Student: The target is a bacterial transcriptional repressor: MNTDKLYKNALKGCRNTKHRQEIIETLKLFEVPATAEDIYAMFKYLKSSISMSTIYRNLEMLTDKGIVIKTIMMDDNKARYELNREVDKHYIICVKCNKIFPIDHCPIDKIDKNLLNSTGFEITGHKFEIYGYCPDCKKQKPE

The starting nanobody, numbered sequentially like the target, is: DVQLVESGGGLVQPGGSLRLSCAASESFFHLITMAWYRQGPGEQRELVAVITSRGSTKYADSVKGRFTISRDNAKNMVYLLMSNLRPEDTAVYYCNRLPPGPWGQGTQVTVSS

Folding the sequences together gives this model.
Amino acid sequence: MNTDKLYKNALKGCRNTKHRQEIIETLKLFEVPATAEDIYAMFKYLKSSISMSTIYRNLEMLTDKGIVIKTIMMDDNKARYELNREVDKHYIICVKCNKIFPIDHCPIDKIDKNLLNSTGFEITGHKFEIYGYCPDCKKQKPE
Amino acid sequence: DVQLVESGGGLVQPGGSLRLSCAASESFFHLITMAWYRQGPGEQRELVAVITSRGSTKYADSVKGRFTISRDNAKNMVYLLMSNLRPEDTAVYYCNRLPPGPWGQGTQVTVSS
């Protein structure tokens, strides 16, 4: 709900196209970062005729405006996109099946803040990507 | 392997109702968006309904007001309550996450007099 206000402010002075709106609404449905191919496939399931080139063009513009966050993940080096919801979202990635899972809360809350403060740094941000074996893949892994 | 097991399909008369169920063995089910899709005879698979982890929903125009998607995060279940069924709702129905992973076998819904 607050994200709609942020998007309106960030798009101020930009021409708003139907395709741009559709991309934003589709991204609201994803709760993990999605490749441009995932987004394109979703539009096909919605019976849209949007082209892949139109999707890329809009994703790049939305990234430049800060509405979308673009991340290159180590599992396959593909760009993935998600809405900038102005809350920290973090993910765990299964190294066997490559599925991406959201984490319930920000891990920084568990880090000893006295340790961080001892560095003398003014902390302005963080990024967490956690990798491992999901429960299904762990059951198949011999110890 | 994540398994998706759809059930609850069958033969029903026009105007009737069915409730589809989807059992998902997906880890972290409560944090991901789930959806129902369908594929009619000779047609491509299409999105029917979406439900986010927080319960927000979206429906295809063809089913709005007739279908209701819901989920039970404690049981890892997704449901589709279909009301006022029409012959054009005849399809194999599938559940999946967004973005979709491997498909299950689906459940056949046939609306015929």

Tutor: All structures and binding effects here are computational predictions, not experimental measurements.

Student: What consequence do the binder substitutions Ser53Lys and Pro99His have for binding?

Tutor: Predicted binding becomes weaker, so the starting design remains our template, the best design so far. Binder Ser53 hydrogen-bonds to target Glu31; Lys53 only rests against it, while forming a salt bridge with target Asp104. His99 touches target Phe30 and Asp38, as proline does. The lost hydrogen bonds may matter, but neither substitution can be blamed alone.

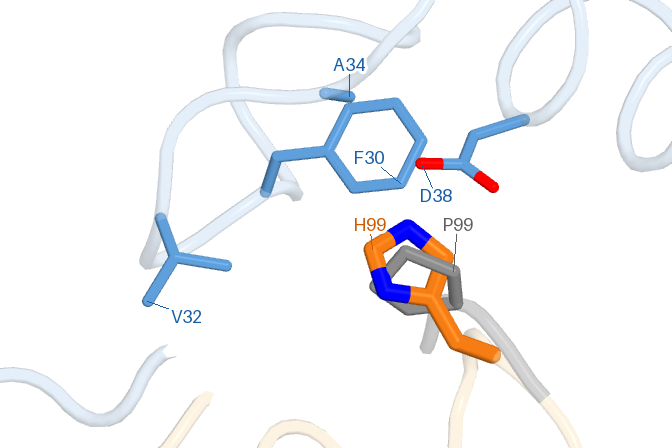
Pro99His beside target Phe30, Val32, Ala34 and Asp38, with the old side chain gray, the new one orange and target residues blue. These views use one predicted model apiece and draw its polar contacts as dashes; some don't hold up in repeat predictions, and the text doesn't count them.

Student: Tell me if Val50Phe with Leu98Val compromises binding.

Tutor: No, modelled binding is intact, though no better, so the template stays. Phe50 in CDR2 keeps target Leu29 and also reaches Leu46. Val98 in CDR3 still lies against target Phe30 and Met42. This hydrophobic patch seems to tolerate the paired exchange of nonpolar side chains.

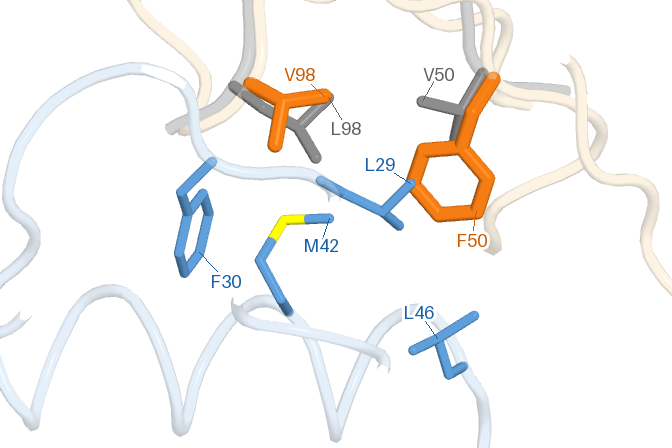
Val50Phe and Leu98Val with target Leu29, Phe30, Met42 and Leu46.

Student: Is the Ser53Ala variant expected to keep, gain or lose binding?

Tutor: It is expected to keep it, and the template is unchanged. Alanine gives up the side-chain hydrogen bond to target Glu31 but retains the backbone one, suggesting that the serine hydroxyl is dispensable. Its loss alone therefore hardly explains the first round.

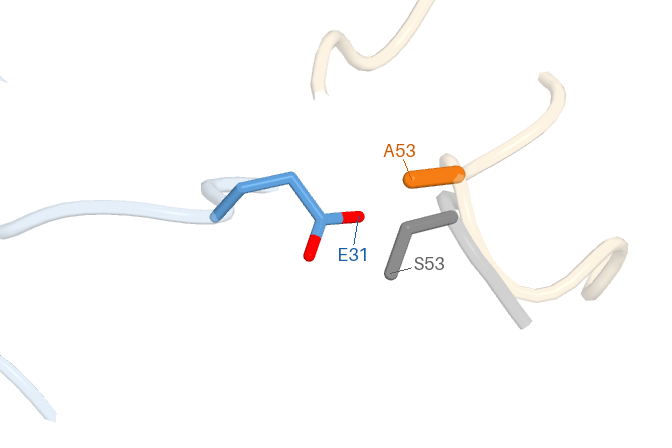
Ser53Ala next to target Glu31.

Student: Does Pro99Thr make this a better binder?

Tutor: Yes, it is predicted to, and it joins the template. Thr99 touches the same target residues, Phe30 and Asp38. Elsewhere, binder Thr52 and Leu98 now meet target Leu29, and binder Pro100 meets target Tyr45 as Trp103 leaves it. Binder Glu46 loses its salt bridge to target Lys47. Replacing a rigid proline may let CDR3 settle more snugly.

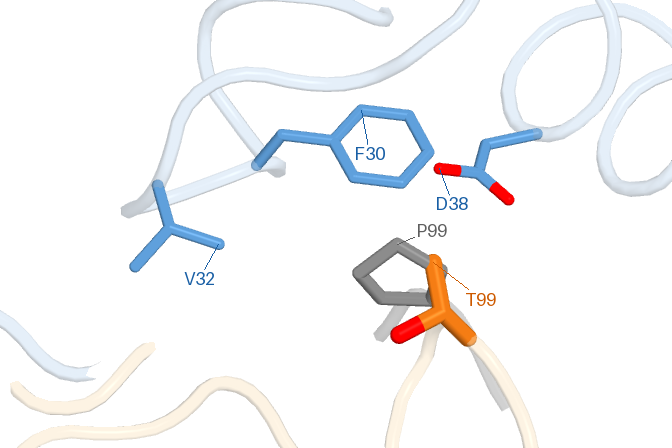
Pro99Thr with target Phe30, Val32 and Asp38.

Student: Assess whether the Leu98Tyr variant is likely to gain or lose affinity.

Tutor: It is predicted to lose a great deal, so leucine stays. Leu98 nestles against target Leu29, Phe30 and Met42, whereas the variant has no reliable binding arrangement. A large ring with a polar tip probably cannot fit there.

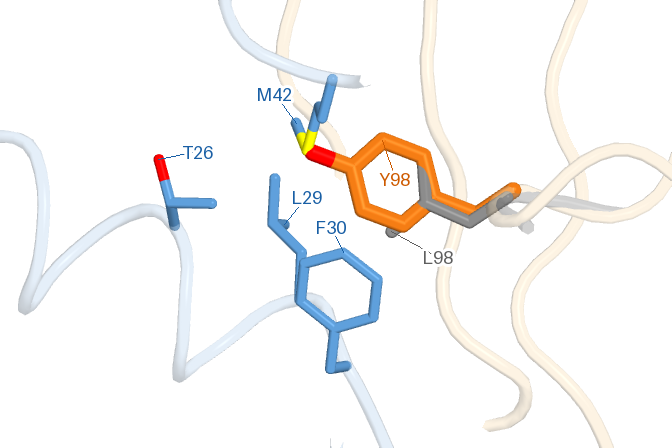
Leu98Tyr laid onto the template's pose, near target Thr26, Leu29, Phe30 and Met42.

Student: What does His30Arg do to binding?

Tutor: Computed binding is essentially unchanged, and the substitution is not kept. His30 in CDR1 has no stable partner, while arginine forms a salt bridge with target Asp104. Binder Glu46 also regains its bridge to target Lys47, but binder Glu26 loses its own to target Lys99. These changes may offset each other.

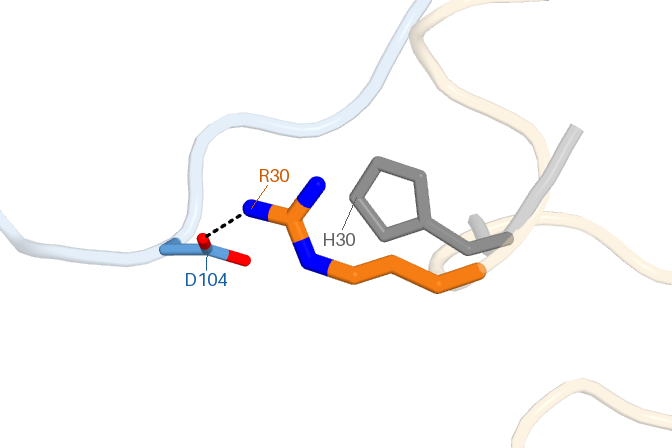
His30Arg beside target Asp104.

Student: Tell me whether Ser56Asp compromises binding.

Tutor: No, predicted binding holds at about the same level, and the template stands. Neither residue at this CDR2 position makes lasting contact with the target, so the added charge probably has little to act on.

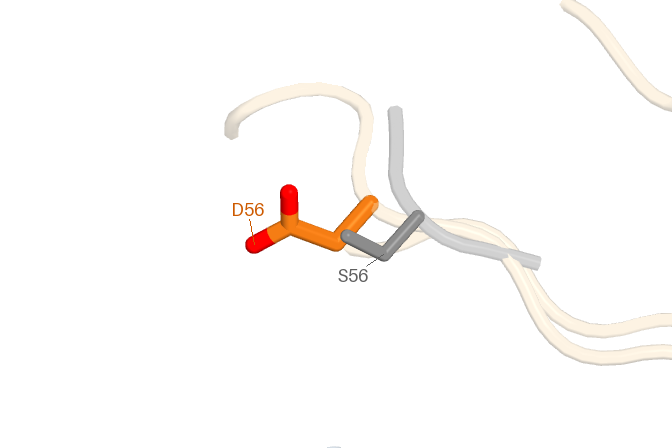
Ser56Asp, with no target residue near enough to draw.

Student: Should Thr33Asn with Lys58Arg keep, gain or lose binding?

Tutor: The pair is expected to lose heavily and is dropped. Asn33 keeps threonine's hydrogen bond to the backbone of target Leu29 but loses the hydrogen bonding to Glu31. Arg58 still touches target Leu29 and adds a bond to the backbone of Glu25. Some packing on target Leu29, Met42 and Tyr45 disappears elsewhere. Losing Glu31 is a plausible cause, though this round cannot separate the substitutions.

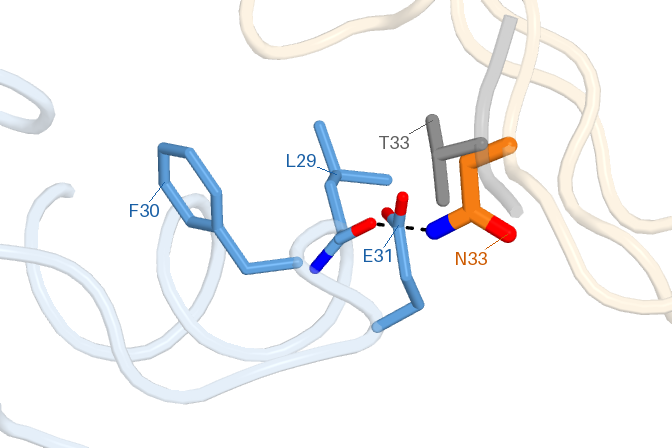
Thr33Asn with target Leu29, Phe30 and Glu31.

Student: Does Thr52Phe make the nanobody a better binder?

Tutor: Yes, in the predictions it does, and it enters the template. Threonine at this CDR2 position touches only target Leu29; phenylalanine spans Leu29 and Glu31. Binder Leu31 and Ile32 gain contact with target Phe101, and binder Trp103 returns to target Tyr45. Binder Thr33 loses its hydrogen bonds involving backbone atoms but keeps its side-chain bond to target Glu31. The broader packing seems to outweigh the losses.

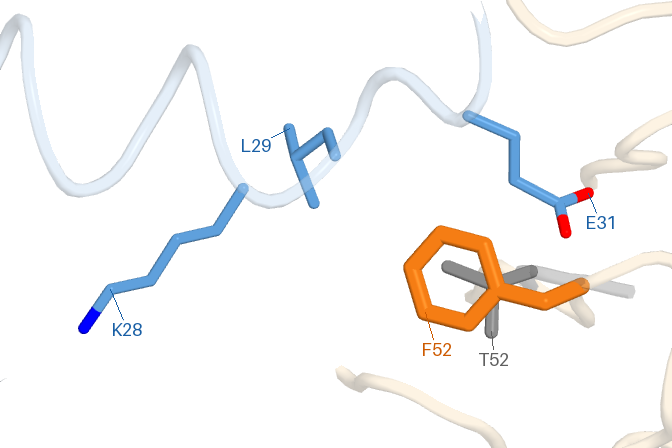
Thr52Phe with target Lys28, Leu29 and Glu31.

Student: Assess whether Phe52Tyr is likely to gain or lose affinity.

Tutor: A large loss is predicted, so phenylalanine stays. Its ring lies across target Leu29 and Glu31, but with tyrosine no convincing complex emerges. The only addition is a hydroxyl, which might be crowded or buried without a partner, though there are no contacts to confirm that.

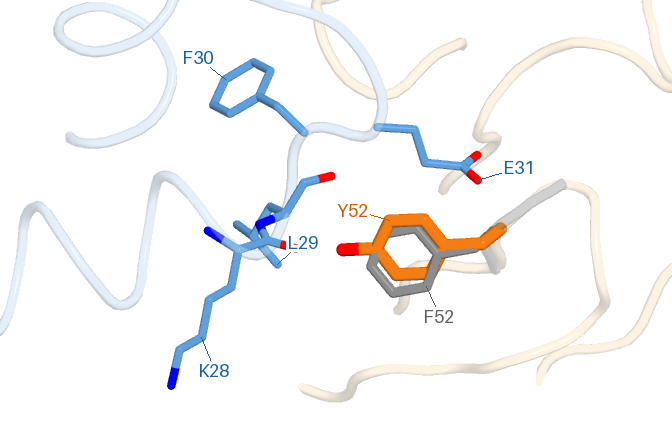
Phe52Tyr laid onto the template's pose, near target Lys28, Leu29, Phe30 and Glu31.

Student: What consequence do Glu26Gly and Ser27Asn have together?

Tutor: Modelled binding becomes much weaker, and neither is kept. In the template, binder Glu26 forms a salt bridge with target Lys99, despite lying near the like-charged Asp136, and binder Ser27 hydrogen-bonds to that aspartate. The variant cannot be placed reliably. Glycine removes the charge and may loosen CDR1, while asparagine may fit poorly; either could be responsible.

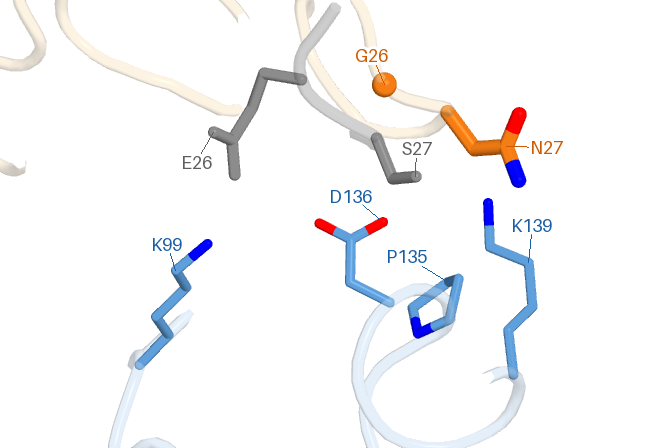
Glu26Gly and Ser27Asn laid onto the template's pose, near target Lys99, Pro135, Asp136 and Lys139.

Student: Tell me if Thr33Ile compromises binding.

Tutor: Yes, predicted binding is severely compromised, so threonine remains. Isoleucine is also branched but lacks the hydroxyl that bonds to target Glu31, and no dependable pose is found. Together with the asparagine round, this suggests that the position needs a small, precisely placed hydrogen-bond donor.

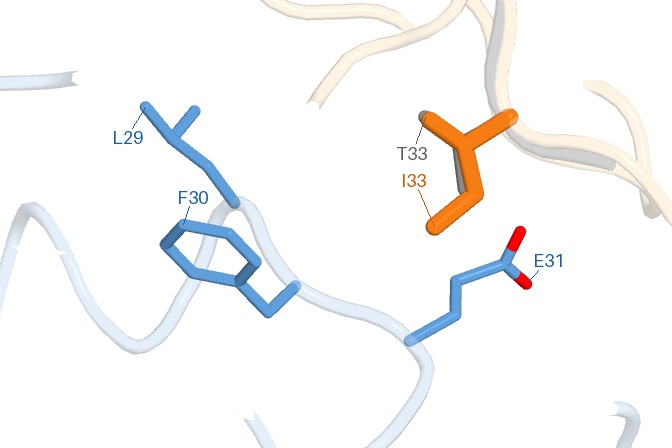
Thr33Ile laid onto the template's pose, near target Leu29, Phe30 and Glu31.

Student: Is Leu98Gln expected to keep, gain or lose binding?

Tutor: It is expected to lose a lot, and the template stays. Leucine's contacts with target Leu29, Phe30 and Met42 vanish, glutamine finds no stable partner, and the binder sits differently. A polar amide probably suits this greasy patch badly, which fits with valine being tolerated in the earlier pair.

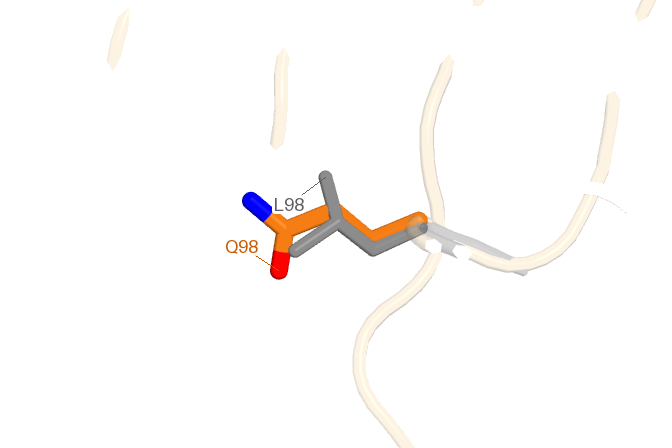
Leu98Gln with the old binder laid onto the new pose and no target residue near enough to draw.

Student: Do Phe28Leu and Leu31Lys make this a better binder?

Tutor: Yes, they are predicted to, and both enter the template. Leu28 keeps phenylalanine's contacts with target Phe101 and Pro135. Lys31 still leans on target Phe101, and adds a hydrogen bond to the backbone of Pro102 and a salt bridge with Asp104. Binder Ser27 gains a backbone hydrogen bond to target Asp136, and binder Arg97 now touches target Lys99. Lysine's nonpolar stem and charged tip seem well matched here, but the credit belongs to the pair.

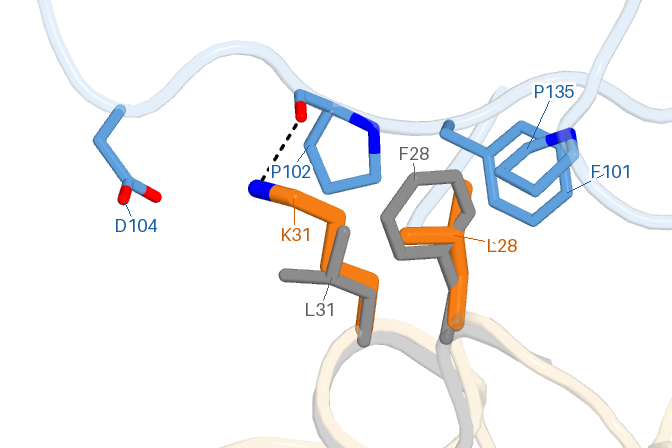
Phe28Leu and Leu31Lys with target Phe101, Pro102, Asp104 and Pro135.

Student: Assess whether Leu28Ile is likely to gain or lose affinity.

Tutor: It is predicted to lose affinity, so leucine stays. Isoleucine still touches target Phe101 and Pro135, but binder Lys31 loses its hold on target Phe101 and the Pro102 backbone, and binder Arg97 no longer rests on target Lys99. Branching nearer the backbone may shift the loop.

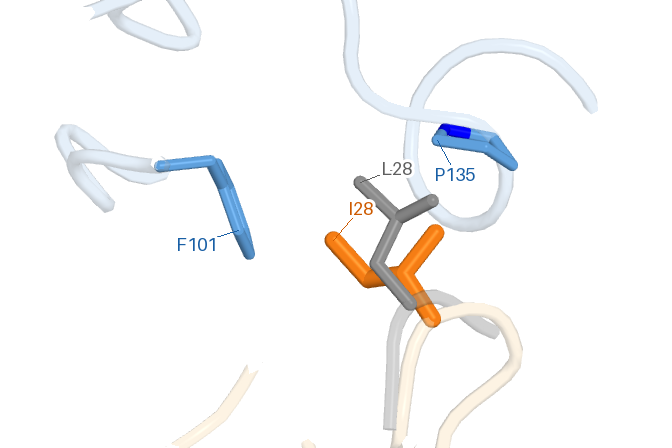
Leu28Ile with target Phe101 and Pro135.

Student: Which design comes out best overall?

Tutor: The one carrying Phe28Leu, Leu31Lys, Thr52Phe and Pro99Thr. It is predicted to bind far better than the start, with a confidently modelled interface: DVQLVESGGGLVQPGGSLRLSCAASESLFHKITMAWYRQGPGEQRELVAVIFSRGSTKYADSVKGRFTISRDNAKNMVYLLMSNLRPEDTAVYYCNRLTPGPWGQGTQVTVSS

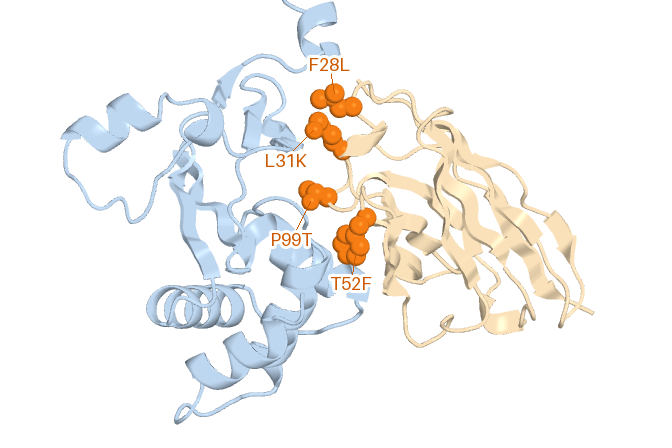
The final complex, with the target pale blue, the binder pale orange and side chains that differ from the start as orange spheres.

Student: What does this target want from a binder?

Tutor: The predictions favor nonpolar cover for target Leu29, Phe30 and Met42, supplied by binder Leu98, with Phe52 across Leu29 and Glu31. They favor a small hydrogen-bond donor at binder position 33 for target Glu31, and threonine over proline at 99, beside target Asp38.

In CDR1, they favor Leu28 and Lys31 together against target Phe101, with the lysine reaching Asp104, and keeping Glu26 and Ser27 for target Lys99 and Asp136. Binder framework residues, including Tyr37, Glu46, Leu47 and Trp103, hold the target stretch from Tyr45 to Lys47, though no round varies them.

They argue against tyrosine at binder position 52, tyrosine or glutamine at 98, and isoleucine at 28 or 33. An added salt bridge to target Asp104 is no guarantee either: it accompanies a predicted loss, no change or a gain, depending on the variant.